# Mutating a nanobody against a helix-turn-helix regulator

The target was a helix-turn-helix transcriptional regulator from Lactobacillales, possibly a single domain of it: MTDNTLISRIINLRESKDWSQAELGRRLGVEKSVMNKIENGTRKVSTDELAKLSKIFNVSSDYLLNGDDGYKREWDNSFEEVNDKLRVVAAHIDDDATEEDLEDILRYIEYRKNNPLKKKK

The starting binder was this nanobody: QVQLQESGGGVVGPGGSLRLACAFSGRTFSDYDMAWFRQTPGEERDFVAAINAGGDITSYGDFVEGRFTITRDNAKNTVNLQMNFLKPEDTADYYCAAILRVGGTPTGLYWGQGTQVTVSS

Structure prediction before any mutation:
């Protein structure tokens, strides 16, 4: 099947995990009936939901939206994005931090952004 | 720190096959998406193939046309590129790349030093 749509990629990713629609709905924070409407195309995926799907499946939003073209583009863009983030981290810590230290700090920052201790209001 | 070492390059006639390997060390291999790129002198790098950390998503550059297969072996910490039906146009330096993704966000990125593939007419 050469279907290149957001919905088809969501379905394929869910099935690759052997998850039901109810299971993905639980992770996404929607009821099974809403997840079913998303997968049959009668309800649109919101930008917030797209971001959650990206986190749930650990894929870029660009891959979800654009498939192979998005994945290729993300690889091209990621070099500068990662380097810029590492540069910011390095500016805020001791000069003698190793590359490994910087990467571990950035990994923790990204982890915590995805797993906040308390939600802000 | 992450280190990548390519091998398996060489010289082959048109229509021949080669199997590239990339050895990954320094971090937990199963956390990383892996890719192959190629480059000819005076040109930008071309995306060849990628496989996500879980092994369930693969993508290929348009020029591949079903001739190459990317695989990964998490027990051996290697990613492979099986290249079949090689053409003179496939002559290039082939580079292994790794990207750490946290919640879909690129967070770490690494390159190997490359291996030369030459398809002589």

The site was largely helical. The nanobody's framework and CDR loops met an aromatic patch formed by the target's Tyr71, Trp75 and Phe79. CDR3 also reached the target's loop residue Asn58 and, with CDR1, a charged stretch from Glu100 to Glu110. Numbering runs sequentially along each chain, without an antibody scheme, and every mutation is in the binder.

All structures here were generated by a model, and all binding effects were predicted from them, with nothing measured.

## 1. Asp33→Leu, Arg101→Thr and Pro106→Lys

In CDR1, Asp33 hydrogen-bonded to the target's Tyr71 and touched Trp75. In CDR3, Arg101 formed a salt bridge with the target's Glu74 and a backbone hydrogen bond to Asn58, while Pro106 lay against Ser78 and Glu81.

Predicted affinity decreased sharply, and the starting design remained the running best. The variant could not be placed reliably on the target. Leucine cannot make aspartate's hydrogen bond, nor threonine a salt bridge, but no single mutation could be blamed.

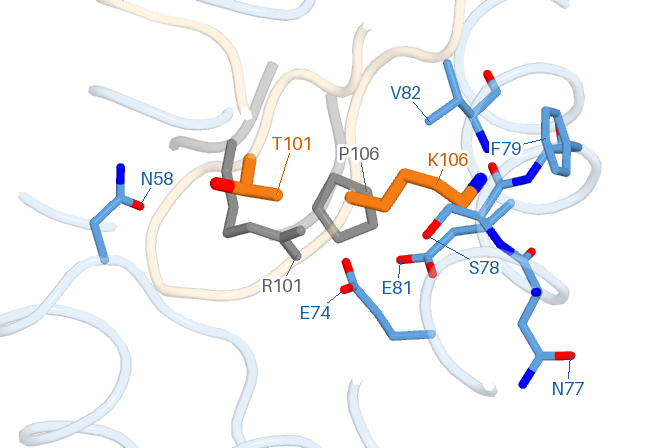
Pro106→Lys and Arg101→Thr overlaid on the earlier pose near the target's Asn58, Glu74, Ser78 and Glu81, with old side chains gray, new ones orange and target residues blue. The close-ups each come from a single predicted structure, whose polar contacts are dashed; the text counts only contacts that most of the models share.

## 2. Arg27→Asn

Arg27 in CDR1 formed salt bridges with the target's Glu100 and Asp104, although it also sat near the like-charged Arg107.

The swap was expected to hurt badly and was dropped. No dependable pose emerged. Asparagine is short and neutral, so it probably could not replace arginine's long reach toward the acidic residues.

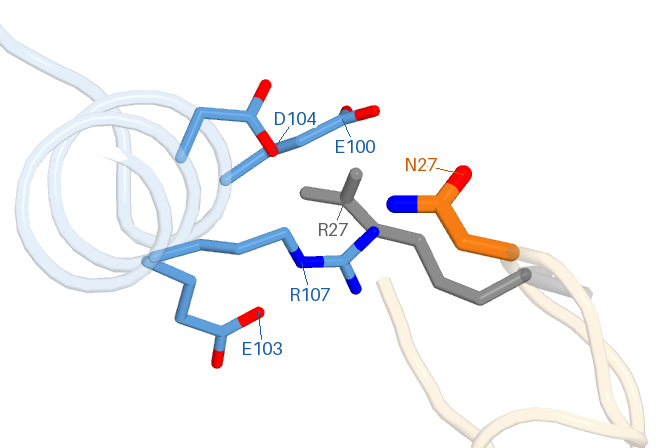
Arg27→Asn overlaid on the earlier pose, with the target's Glu100, Asp104 and Arg107.

## 3. Ser59→Gly, Gly104→Asp and Tyr110→Phe

Ser59 in CDR2 rested on the target's Tyr71. In CDR3, the backbone of Gly104 hydrogen-bonded to the target's Asn58, and Tyr110 hydrogen-bonded to Glu103.

The predicted effect was strongly negative, so the set was discarded. Its placement was uncertain. It removed two hydroxyl groups and added a charge to the loop beside the target's Asn58, and any of these changes might have mattered.

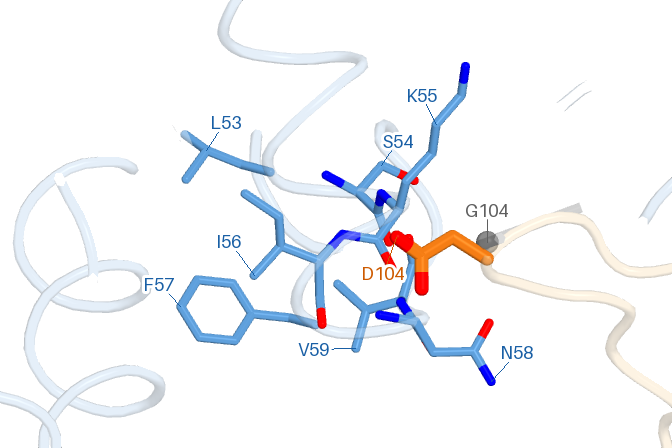
Gly104→Asp overlaid on the earlier pose, with the target's Ser54, Lys55 and Asn58.

## 4. Arg27→Tyr, Ile57→Met and Leu109→Tyr

Arg27 paired with the target's Glu100 and Asp104, and Ile57 in CDR2 touched Tyr63. Leu109 in CDR3 nestled against the target's Ser78, Phe79 and Val82.

These mutations were predicted to weaken binding greatly, and none was kept. The model found no convincing arrangement. Position 27 had again lost its charge, though crowding by the tyrosine at 109 was also plausible.

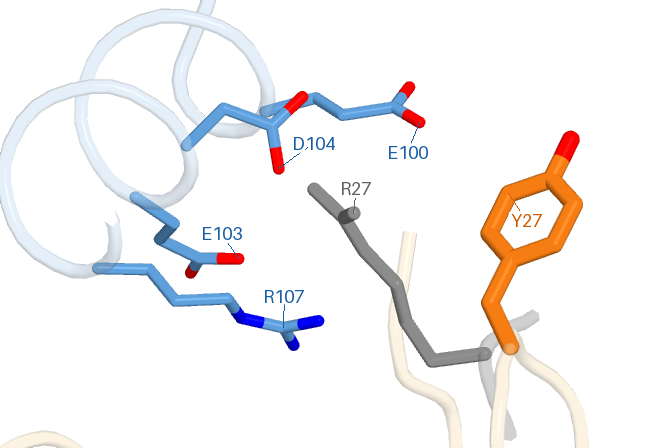
Arg27→Tyr overlaid on the earlier pose, with the target's Glu100, Asp104 and Arg107.

## 5. Gly103→Ser, Gly104→Ala and Thr107→Ala

Both CDR3 glycines made backbone hydrogen bonds to the target's Asn58. Thr107 leaned on the target's Leu106 and Arg107.

The trio was predicted to be very harmful and was set aside, with no trustworthy pose to inspect. Glycine allows backbone angles that other residues resist, so the loop may have lost its shape, but the threonine mutation could also have contributed.

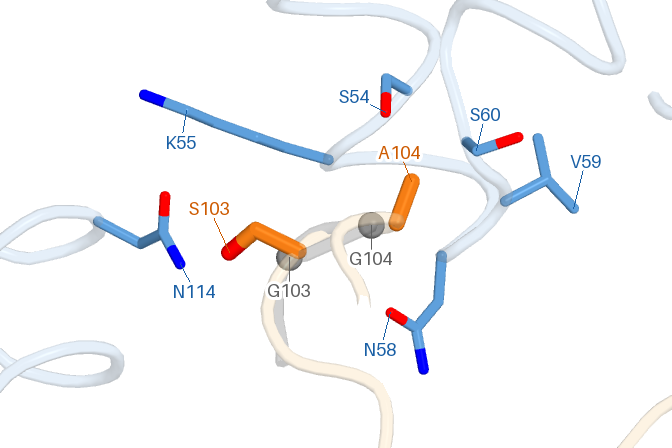
Gly104→Ala and Gly103→Ser overlaid on the earlier pose, with the target's Ser54, Asn58 and Val59.

## 6. Leu109→Ile

This mutation only moved a branch in the side chain that touched the target's Ser78, Phe79 and Val82.

Predicted affinity fell steeply, and leucine stayed. The complex was too uncertain to read. Isoleucine is just as hydrophobic but branches nearer the backbone, which suggests that exact shape mattered here.

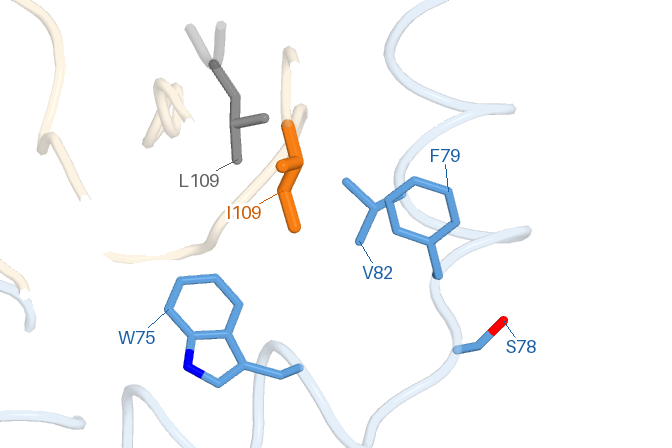
Leu109→Ile with the target's Trp75, Ser78, Phe79 and Val82.

## 7. Ile57→Tyr, Ile99→Phe and Arg101→Leu

Ile57 touched the target's Tyr63, and Ile99 in CDR3 touched Trp75. Arg101 linked the target's Asn58 and Glu74.

The combination was expected to hurt severely and was not carried forward. It yielded no reliable pose. Leucine could not keep the salt bridge, and the two rigid rings may have been hard to accommodate, but these effects were inseparable.

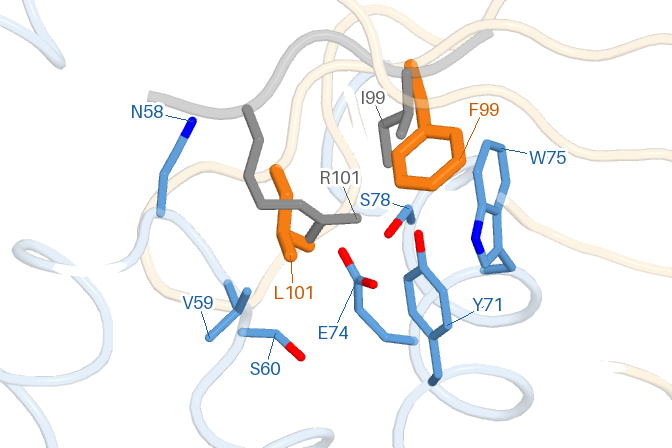
Arg101→Leu and Ile99→Phe overlaid on the earlier pose, with the target's Asn58, Glu74 and Trp75.

## 8. Gly104→Ala, Thr105→Asp and Thr107→Ala

Within CDR3, Gly104 bonded to the target's Asn58, Thr105 lay against Glu110, and Thr107 met Leu106 and Arg107.

Again the predicted effect was heavily negative, leaving the running best unchanged and the variant's position unresolved. Aspartate might have been repelled by the target's Glu110, although both alanine mutations had also been present in step 5.

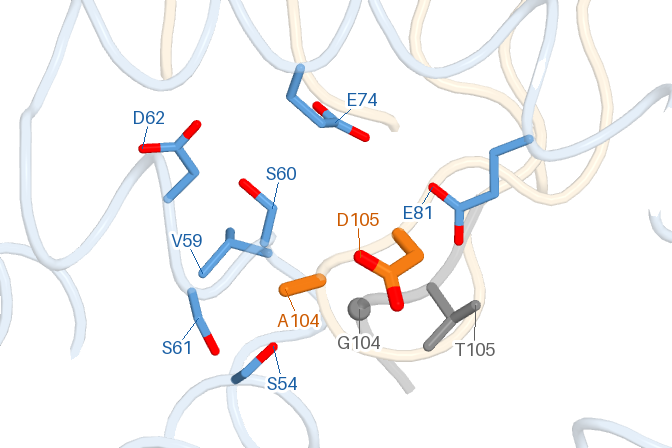
Gly104→Ala and Thr105→Asp overlaid on the earlier pose, with the target's Ser54, Glu74 and Glu81.

## 9. Thr107→Lys

A long, positive side chain replaced the threonine resting on the target's Leu106 and Arg107.

Lysine was predicted to weaken binding drastically and was rejected. Without a credible pose, the reason could only be inferred: it may have been too long for the space, or repelled by the target's Arg107.

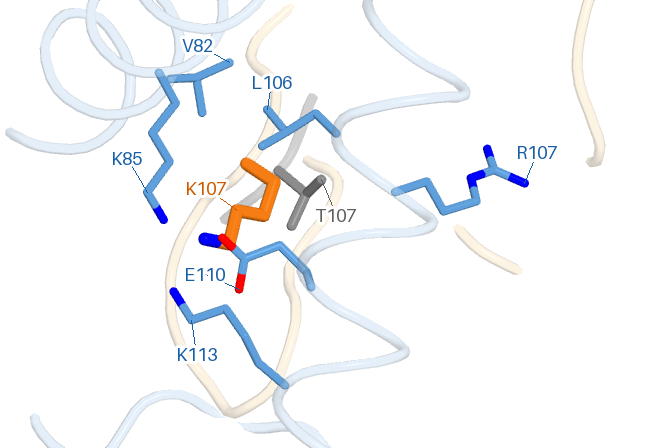
Thr107→Lys overlaid on the earlier pose, with the target's Lys85, Leu106, Arg107 and Glu110.

## 10. Thr105→Arg

Thr105 sat against the target's Glu110, a possible partner for a positive charge.

Predicted affinity decreased greatly, so threonine was retained. The model could not settle on a complex. With the aspartate variant also faring poorly, this position may have needed threonine's compact shape more than either charge.

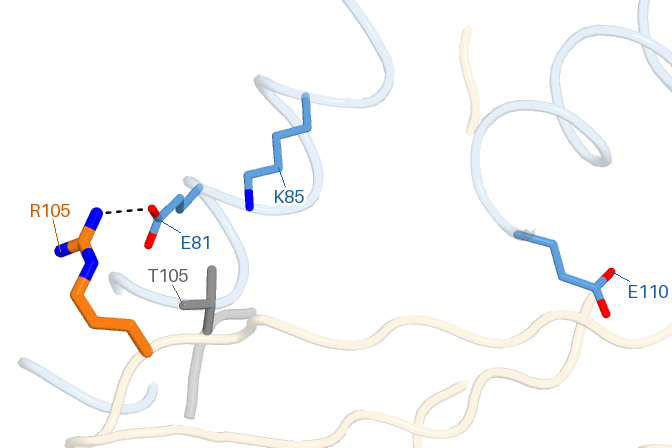
Thr105→Arg with the target's Glu81, Lys85 and Glu110.

## 11. Ile99→Met

Ile99's branched side chain touched the target's Trp75, and methionine offered a longer, unbranched one.

The mutation was expected to help, and this variant became the running best. Met99 contacted both Trp75 and Glu74 of the target, probably because a flexible chain could follow that surface.

Elsewhere, the backbone of the binder's Ile51 gained a hydrogen bond to the target's Tyr71, and Arg101 gained one to the backbone of Asn58. The binder's Asp33 came close to the like-charged Glu74. Salt bridges from the binder's Arg27 to Glu100 and from its Asp62 to Lys72 disappeared, so neither seemed essential.

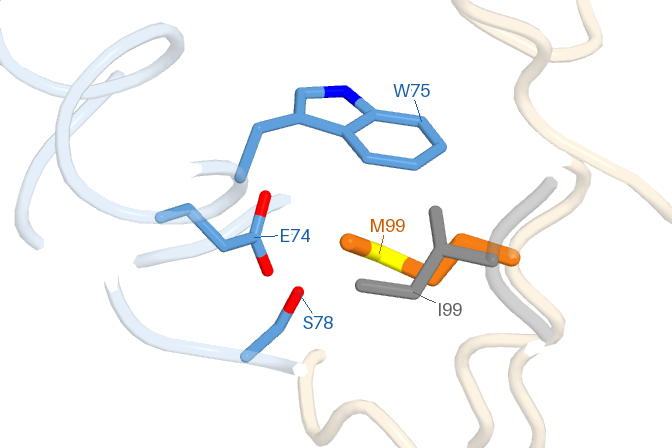
Ile99→Met with the target's Glu74, Trp75 and Ser78.

## 12. Thr107→Ser

In the new running best, Thr107 only grazed the target's Val82, Leu106, Arg107 and Glu110. Serine removed its methyl group.

This was predicted to be harmful and was not kept. Ser107 held no consistent target contact, and the binder's Met99 lost touch with Glu74, though Asp33 also moved away from that like charge. The methyl may have helped seat the loop in this design.

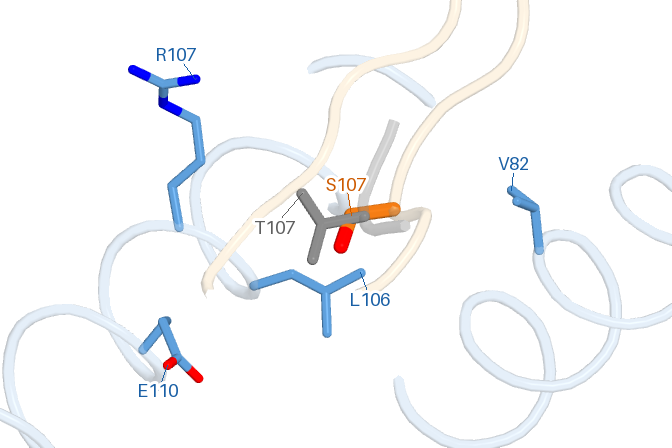
Thr107→Ser with the target's Val82, Leu106, Arg107 and Glu110.

## 13. Asp31→Glu, Ile51→Tyr and Asp56→Gly

Asp31 in CDR1 had no lasting target contact. In CDR2, Ile51 made a backbone hydrogen bond to the target's Tyr71, and Asp56 brushed Leu13 and Ser16.

Predicted affinity increased, and all three joined Met99 in the running best. Glu31 and Gly56 made no persistent target contacts, and Tyr51 only skimmed Tyr71. The binder's Asp33 gained packing on the target's Trp75, while Pro106 lost a backbone hydrogen bond to Lys85. These contacts did not clearly explain the gain, and no one mutation could take the credit.

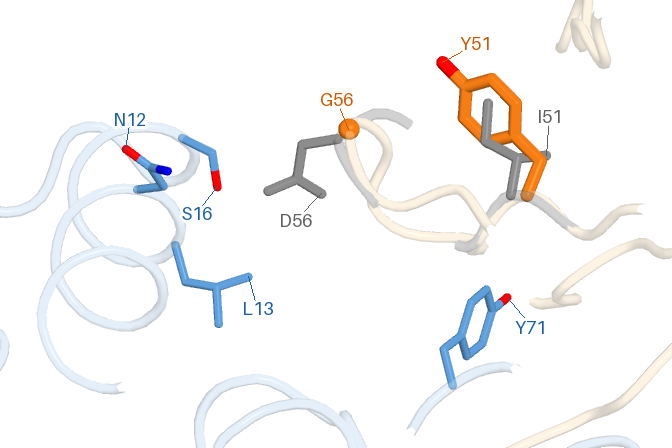
Ile51→Tyr and Asp56→Gly with the target's Leu13, Ser16 and Tyr71.

## 14. Thr107→Ser

The same substitution was tried on the updated running best, where Thr107 pressed against the target's Leu106 and Glu110.

This time it was predicted to be harmless, but without a clear advantage it was not adopted. Ser107 kept the Glu110 contact and lost Leu106, while the binder's Pro106 regained its backbone bond to the target's Lys85. That may have compensated, suggesting that the methyl's value depended on the surrounding design.

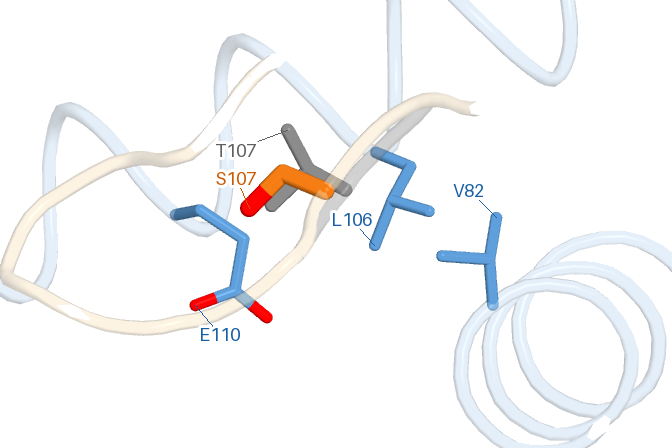
Thr107→Ser with the target's Val82, Leu106 and Glu110.

## 15. Tyr32→Arg, Gly104→Ser and Thr105→Asn

Tyr32 in CDR1 lightly touched the target's Arg107. Gly104 still bonded to the target's Asn58, and Thr105 still lay against Glu110.

The set was predicted to weaken binding substantially and was discarded. Arg32 formed a salt bridge with the target's Glu103, and Ser104 hydrogen-bonded to Ser54 instead of Asn58. Asn105 left Glu110 and only brushed Lys85. The binder's Arg27 gained contact with Glu100, but Ser59 lost its hold on the target's Asp68. The new polar contacts apparently did not repay those given up, though the individual effects were unknown.

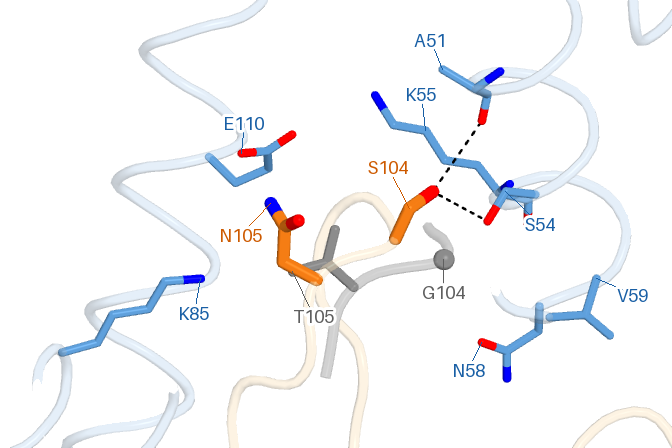
Gly104→Ser and Thr105→Asn with the target's Ser54, Asn58, Lys85 and Glu110.

## What the predictions favor

The best design overall came from step 13 and carried Asp31→Glu, Ile51→Tyr, Asp56→Gly and Ile99→Met. It was predicted to bind far better than the start, with moderate confidence in the modelled interface.

Its sequence was: QVQLQESGGGVVGPGGSLRLACAFSGRTFSEYDMAWFRQTPGEERDFVAAYNAGGGITSYGDFVEGRFTITRDNAKNTVNLQMNFLKPEDTADYYCAAMLRVGGTPTGLYWGQGTQVTVSS

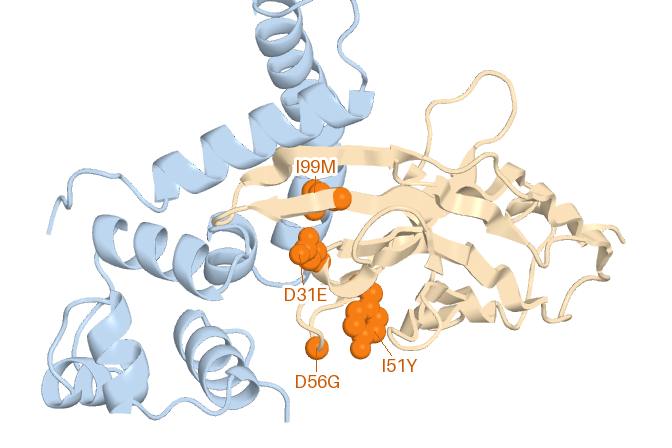
The whole final complex, with the target pale blue, the binder pale orange and side chains that differ from the start as orange spheres.

The predictions favor covering the target's Tyr71, Trp75 and Phe79 with hydrophobic side chains. The binder's Ala35, Phe37, Phe47, Ala50, Ile57 and Trp111 did much of this, joined by a flexible methionine at 99 and leucine at 109, where even isoleucine was disfavored.

Around that core, they favor the binder's Arg27 facing the target's Asp104, and compact residues at 105 and 107: threonine at both, with serine tolerated at 107 in one background. Support is less direct for the binder's Arg101 against Glu74, its glycines at 103 and 104 beside Asn58, and the hydrogen bonds from Asp33 to Tyr71 and Tyr110 to Glu103, since these residues were only mutated in groups.

The changes to avoid, on these predictions, are removing the charge at 27, adding side chains to the CDR3 glycines, and placing long, charged residues at 105 or 107, even with an opposite charge nearby.